Designing a minibinder against a DUF3937 domain-containing protein

Let us begin with a tyrosine. It sat on a helix of our target, a DUF3937 domain-containing protein from Bacillaceae, where both helices of a 75-residue minibinder met it. Every structure and outcome I describe was predicted by computer, and none was measured.

Here is the target: MEKLSKVLFWGGIAYFVIIALTNLDSTFHLNATQYVPEGEDPDPLRITEVINDVVYPAYNALILIALSYITKCFSKEEA

And here is the starting binder: QRELRRLRLAATQLAQTVLTALIVDSVLDYLEKKLKEKAKGGGEEAEKEVEKKIKAVKDIAKSLIEPQLIIILNQ

Predicted starting complex, target first:
């Protein structure tokens, strides 16, 4: 139980860091290498894309971290 | 091309959310099993209390995960 709680907690943090960085790298790379037709302006980097790159994995990570605390609480409730 | 990128991103986000849901469901099933094993000495009422607590947590997790799935699918 205690080991499971630790795995969920650190797994959630690692999940967030890895996925958020991967999403951001992909978004910036695609924007930097976009094709721009002659006579047109480049598509701007949309702020909502950047926000979503972090918010989606943050939401999932927070769910996992909350579950780690619930697991810890249930282990202590035995008394 | 932009449409393909958005579809690929949505598929990735969906996969991440489904994986999270599976992890939550698996952990809660394990917790229910383990807590019920300890509750057997307390009789049927103790086991029902464990079921009620786990169900409450499952309902909360579902309430958090389902809206995210709906958002991703409607992008």
């Amino acid at each position: 139980m205690e080991k499971l709680s630790k795995v969920l907690f650190w797994g959630g943090i690692a999940y967030f860091v890895i996925i958020a960085l991967t999403n951001l790298d992909s978004t910036f790379h695609l924007n930097a290498t976009q094709y721009v037709p002659e006579g047109e302006d480049p598509d701007p980097l949309r702020i909502t894309e950047v926000i979503n790159d972090v918010v989606y994995p943050a939401y999932n990570a927070l769910i996992l971290i909350a579950l780690s605390y619930i697991t810890k609480c249930f282990s202590k409730e035995e008394a | 091309q932009r449409e393909l990128r958005r579809l690929r991103l949505a598929a990735t986000q969906l996969a991440q959310t489904v994986l999270t849901a599976l992890i939550v469901d698996s952990v809660l099933d394990y917790l229910e099993k383990k807590l019920k094993e300890k509750a057997k000495g307390g009789g049927e009422e103790a086991e029902k209390e464990v079921e009620k607590k786990i169900k409450a947590v499952k309902d909360i997790a579902k309430s958090l995960i389902e809206p995210q799935l709906i958002i991703i699918l409607n992008q």

That tyrosine was Tyr56, and the binder's Gln13, Gln68, Ile71 and Ile72 gathered around it. To one side lay the target's charged Asp43, Arg46 and Glu49, and to the other a hydrophobic strip running through Leu64, Leu67 and Phe74. Each mutant was built on the best design so far, which I call the baseline, and compared with it.

1. The V24Y+V57I form of the binder was predicted to grip the target less tightly. Val24, on binder helix 1, had rested against target Leu67, and Val57, on helix 2, against Ile70. The mutant could not be placed reliably. Both side chains grew, so crowding was a plausible cause.

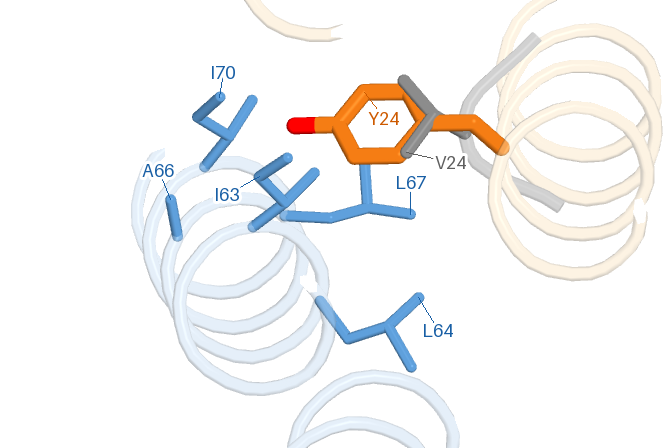
V24Y is shown near target Leu67 and Ile70, with the old side chain in gray, the new one in orange and target residues in blue. Here and below, any dashes link polar atoms that lie close in one sampled model; some don't hold up in repeat predictions, and the text doesn't count them.

2. The modelled interaction between the target and the Q16K mutant suffered. Gln16, on helix 1, had both touched and hydrogen-bonded to target Tyr15. No dependable complex emerged with lysine, perhaps because its charged tip could not stand in for a neutral amide.

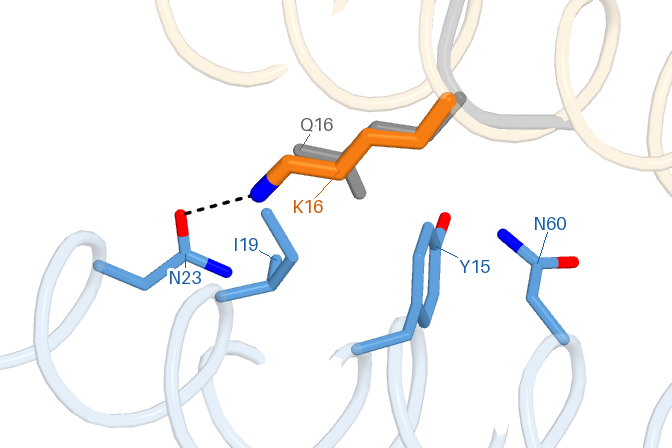
Q16K is shown with target Tyr15, Ile19, Asn23 and Asn60.

3. As for I23Y, predicted binding worsened. Ile23, on helix 1, had leaned on target Leu64. The new arrangement was uncertain, but a large ring bearing a hydroxyl may have fitted poorly beside that leucine.

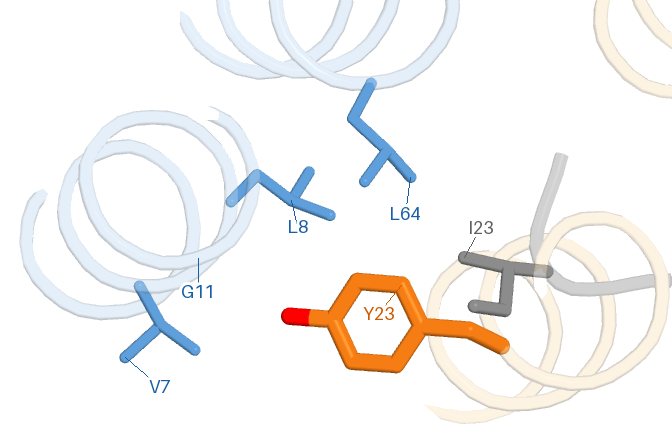
I23Y is shown near target Leu8, Gly11 and Leu64.

4. Applied to the baseline, V27W+L35S disfavored binding in the prediction. Along helix 1, Val27 had nestled against target Leu8 and Leu67, and Leu35 against Phe74. With no trustworthy structure, either tryptophan's bulk or serine's lack of hydrophobic surface could have been responsible.

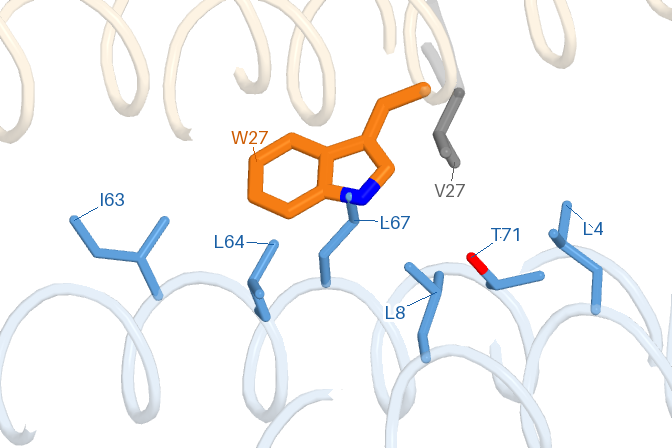
V27W, laid onto the earlier design's pose, is shown with target Leu4, Leu8 and Leu67.

5. The short version for I23D: much worse predicted binding. The isoleucine beside target Leu64 gave way to a carboxylate, and the binder's placement became doubtful. Both replacements so far suggested a nonpolar spot, where stripping water from a charge would be especially costly.

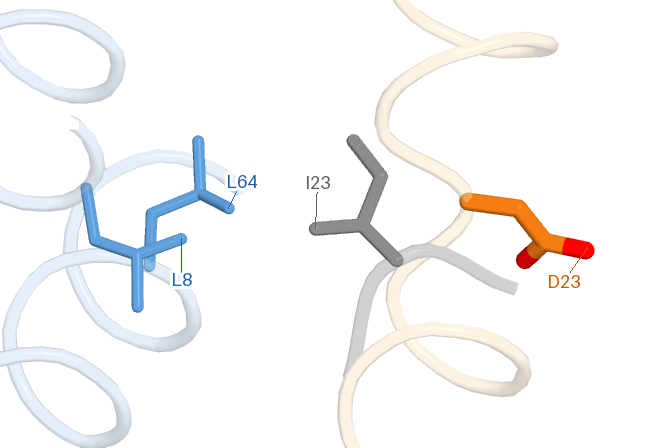
I23D is shown beside target Leu8 and Leu64.

6. In the L28M+I71V mutant, computed recognition of the target about equalled the baseline's. Leu28, on helix 1, had lain against target Leu67, and Ile71, on helix 2, against Tyr56. Their replacements only grazed those partners, so both contacts apparently had some slack. Neither substitution was kept.

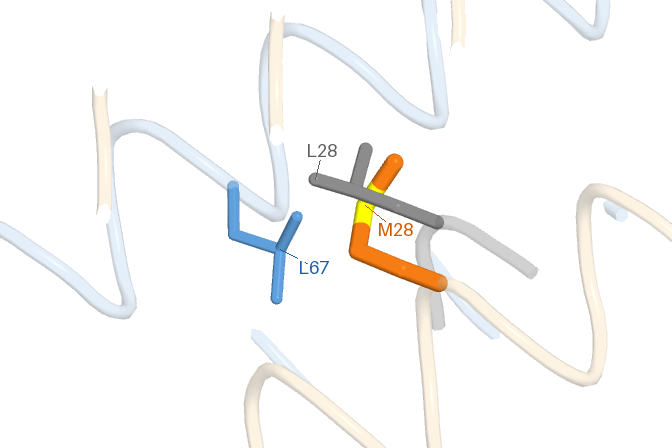
L28M is shown beside target Leu67.

7. The R2H+L64M form was expected to hold the target about as tightly. Histidine, early in helix 1, gave up a salt bridge to target Asp43 but also removed a positive charge near Arg46, possibly an even trade. On helix 2, methionine preserved leucine's contact with target Ile63 and its backbone hydrogen bond to Tyr59. The baseline stood.

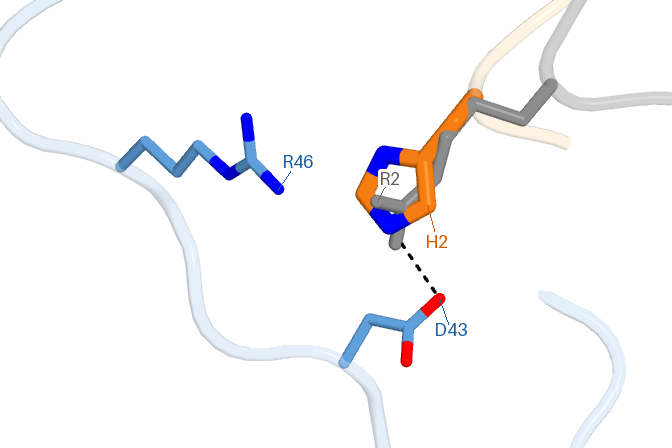
R2H is shown with target Asp43 and Arg46.

8. The predicted interaction with the K38R mutant was essentially unaffected. Arginine, on helix 1, retained lysine's salt bridge to target Glu78 and added a hydrogen bond to the backbone of Glu77. Either positive residue seemed to serve, and lysine stayed.

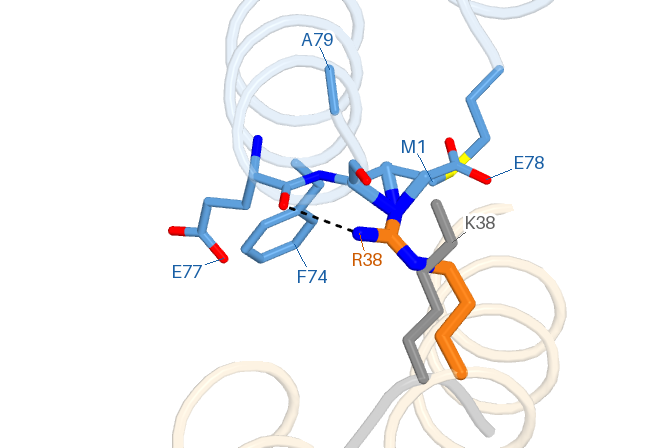
K38R is shown near target Phe74, Glu77 and Glu78.

9. With V24F+L35V, modelled binding suffered. The binder's Val24 and Leu35 had met target Leu67 and Phe74, respectively, and the mutant found no convincing fit. A ring at position 24 again hinted at limited room, although shortening Leu35 could also have mattered.

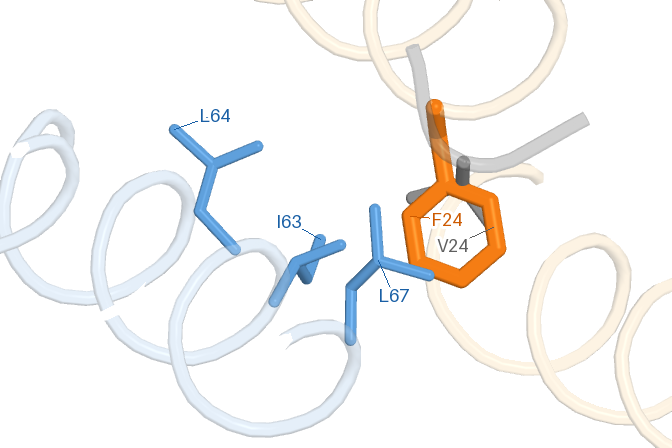
V24F is shown with target Ile63, Leu64 and Leu67.

10. Introduced into the baseline, R5K+L64P was computed to weaken binding. Arg5, on helix 1, had touched target Leu30 and paired with Glu49, while the binder's Leu64 had engaged target Tyr59 and Ile63. The new geometry was unreliable. Proline may have distorted helix 2, or lysine may have lacked arginine's reach.

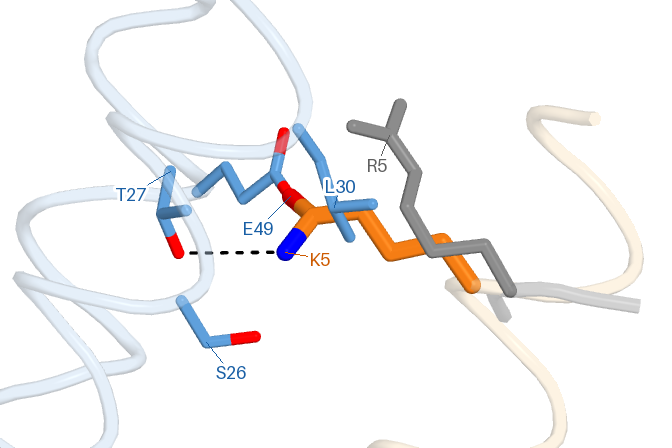
R5K is shown near target Leu30 and Glu49.

11. In brief, Q13H+T20V gave better predicted binding. Both sat on helix 1. His13 kept glutamine's contact with target Tyr56 and also reached Asp53. Val20 retained target Asn60 and Leu64 while exchanging Ile63 for Tyr15, and shedding threonine's hydroxyl plausibly suited those mostly nonpolar neighbors. The binder's Gln16 also gained a hydrogen bond to target Asn23. This became the baseline.

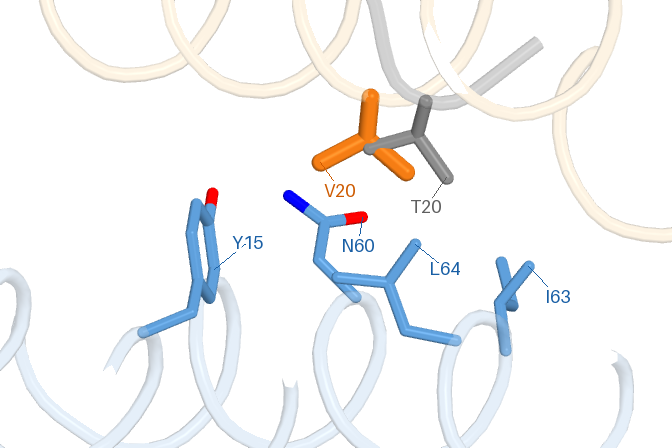
T20V is shown with target Tyr15, Asn60, Ile63 and Leu64.

12. In the H13Q mutant, predicted recognition was poorer than in the baseline. Glutamine still lay against target Tyr56 but no longer against Asp53. This reversal isolated a contribution from histidine, whose polar ring probably suited an aromatic and an acidic neighbor at once. His13 stayed.

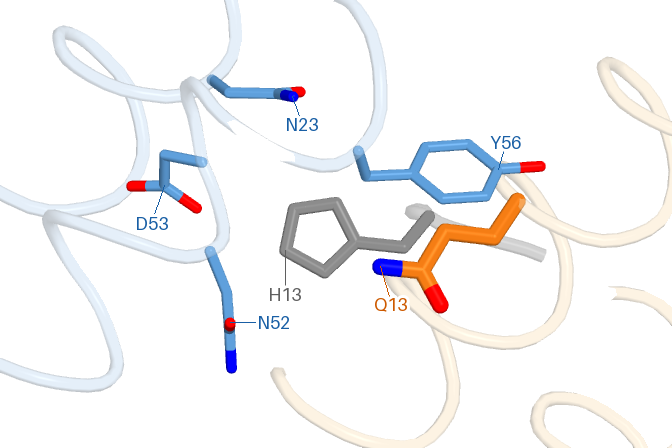
H13Q is shown near target Asp53 and Tyr56.

13. The R8A+L31R form was predicted to grip far less tightly. On helix 1, Arg8 had rested on target Leu30, and Leu31 among Met1, Leu4 and Thr71. No credible complex resulted. Alanine presumably fell short of the first patch, while arginine brought a charge to the largely hydrophobic second.

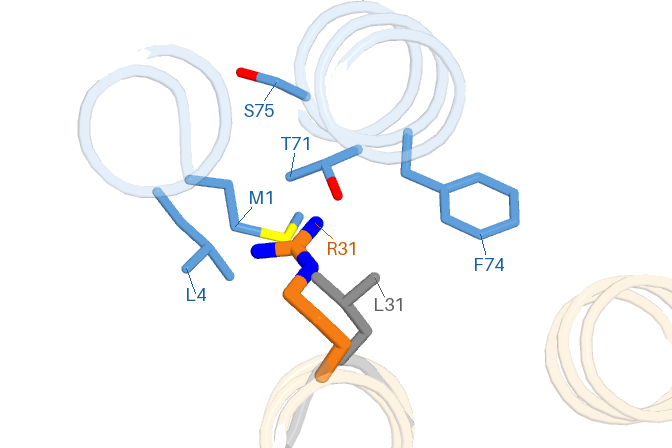
L31R, laid onto the earlier design's pose, is shown with target Met1, Leu4, Thr71 and Phe74.

14. The computed interaction with the Q1R+I23M+K38R mutant suffered. Gln1, at the binder's tip, had touched target Tyr35 and hydrogen-bonded to its backbone, whereas arginine found no lasting partner. Met23 merely brushed target Leu64, as isoleucine did in this baseline, and Arg38 formed a salt bridge with Glu78. Since K38R had been neutral earlier, the other two were likelier causes.

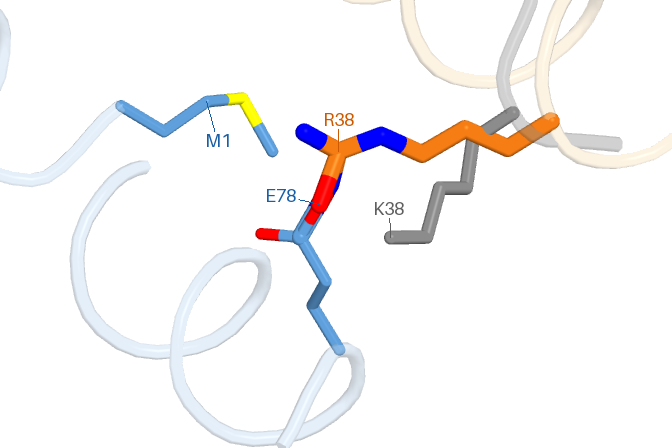
K38R is shown with target Met1 and Glu78.

15. Turning to L31M+E47Q, predicted binding improved. Met31 kept target Met1 and Thr71 and traded Leu4 for Phe74, its flexible chain perhaps settling well against the ring. Position 47, on helix 2, had no consistent contact before or after, though losing its charge might have contributed. Both were carried forward.

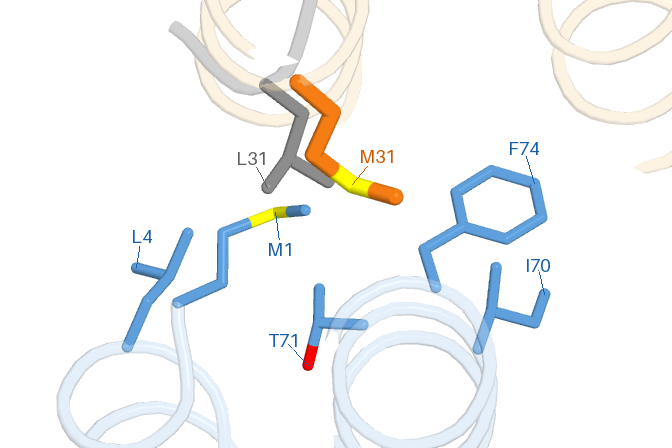
L31M is shown near target Met1, Leu4, Thr71 and Phe74.

16. Applied to that baseline, T17R+V24I+K38D strongly disfavored modelled binding. Along helix 1, Thr17 had hydrogen-bonded to target Asn60, Val24 had met Leu67, and Lys38 had lain against Glu78. The mutant's position was unresolved. Extra bulk at the first two sites, or one acid facing another at the third, could have explained the loss.

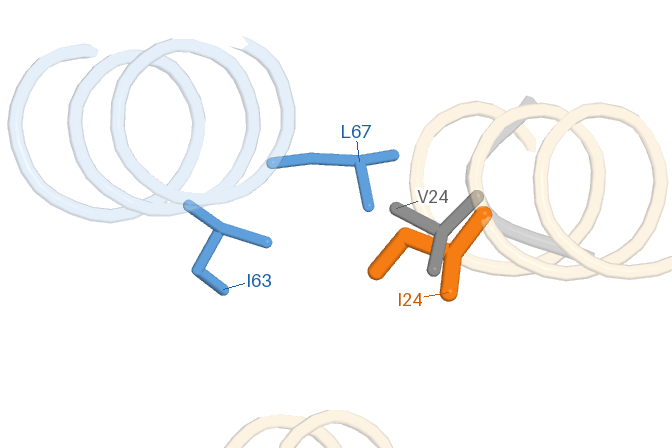
V24I is shown beside target Ile63 and Leu67.

17. The short version for L19F: better expected binding. Leu19, on helix 1, had lacked a stable partner, and phenylalanine only skimmed target Tyr15, while the binder's Arg8 slipped off Leu30. These contacts did not explain the gain, but Phe19 joined the baseline.

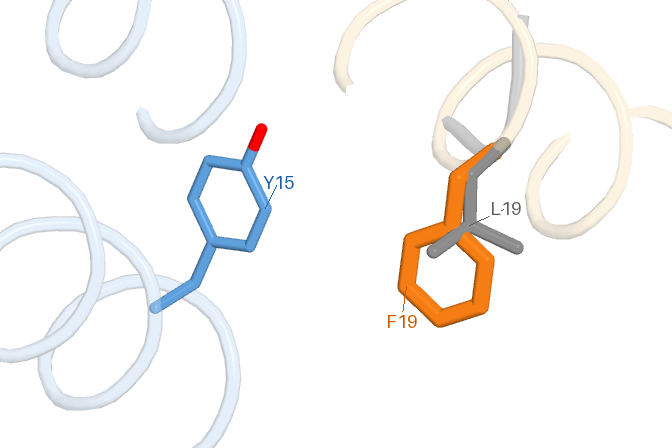
L19F is shown beside target Tyr15.

18. In the T17W+I54V mutant, computed recognition was far poorer. Tryptophan lost threonine's hydrogen bond and scarcely reached target Asn60, and the shorter Val54, on helix 2, let go of Phe74. The binder's His13, Val20 and Leu28 also lost packing, suggesting a wider disturbance that I cannot assign to either substitution alone.

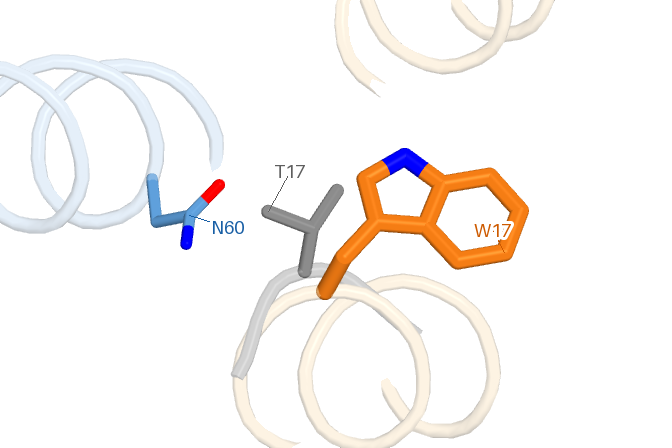
T17W is shown beside target Asn60.

19. The L9F+K53R+I71D form was predicted to grip more tightly. On helix 1, Phe9 kept leucine's contact with target Glu49 and extended to Asn52 and Tyr56. On helix 2, Arg53 preserved the salt bridge to target Glu77, and Asp71 pressed against and hydrogen-bonded to Tyr56, which isoleucine had only grazed. Enclosing that tyrosine may have outweighed packing lost by the binder's His13, Ile54 and Val57. All three substitutions were kept, their separate contributions unknown.

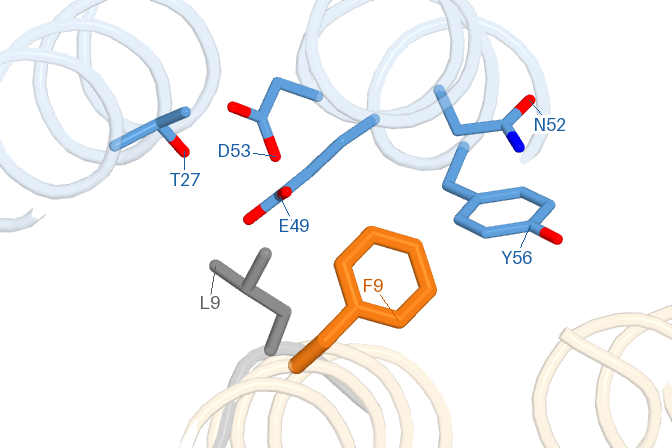
L9F is shown near target Glu49, Asn52 and Tyr56.

That mutant was the best overall, predicted to bind far better than the start, and it carried L9F+Q13H+L19F+T20V+L31M+E47Q+K53R+I71D.

Here is its sequence: QRELRRLRFAATHLAQTVFVALIVDSVLDYMEKKLKEKAKGGGEEAQKEVEKRIKAVKDIAKSLIEPQLIDILNQ

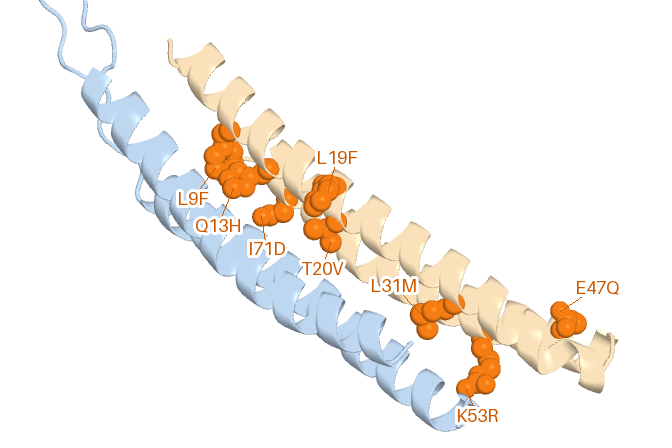
The whole final complex is shown with the target in pale blue, the binder in pale orange and the side chains that differ from the start as orange spheres.

So what did this target want? Around its Tyr56, the predictions favored rings and hydrogen-bonding partners: the binder's Phe9, His13, Gln68 and Asp71. In the middle, they favored glutamine at 16 and a small polar threonine at 17, facing target Asn23 and Asn60, with Phe19 and Val20 near Tyr15. Along the hydrophobic strip, the preferred binder had compact valines at 24 and 27 and longer nonpolar chains at 31 and 35, with positive residues at 38 and 53 beside the target's glutamates. Of the gains, only His13 and Phe19 were tested alone.

The predictions argued against lysine at binder position 16, and against tyrosine or especially aspartate at 23. Less certainly, because these substitutions came in combinations, they argued against bulk at 17, 24 and 27, shorter chains at 35, a positive charge at 31, an acid at 38 and proline at 64.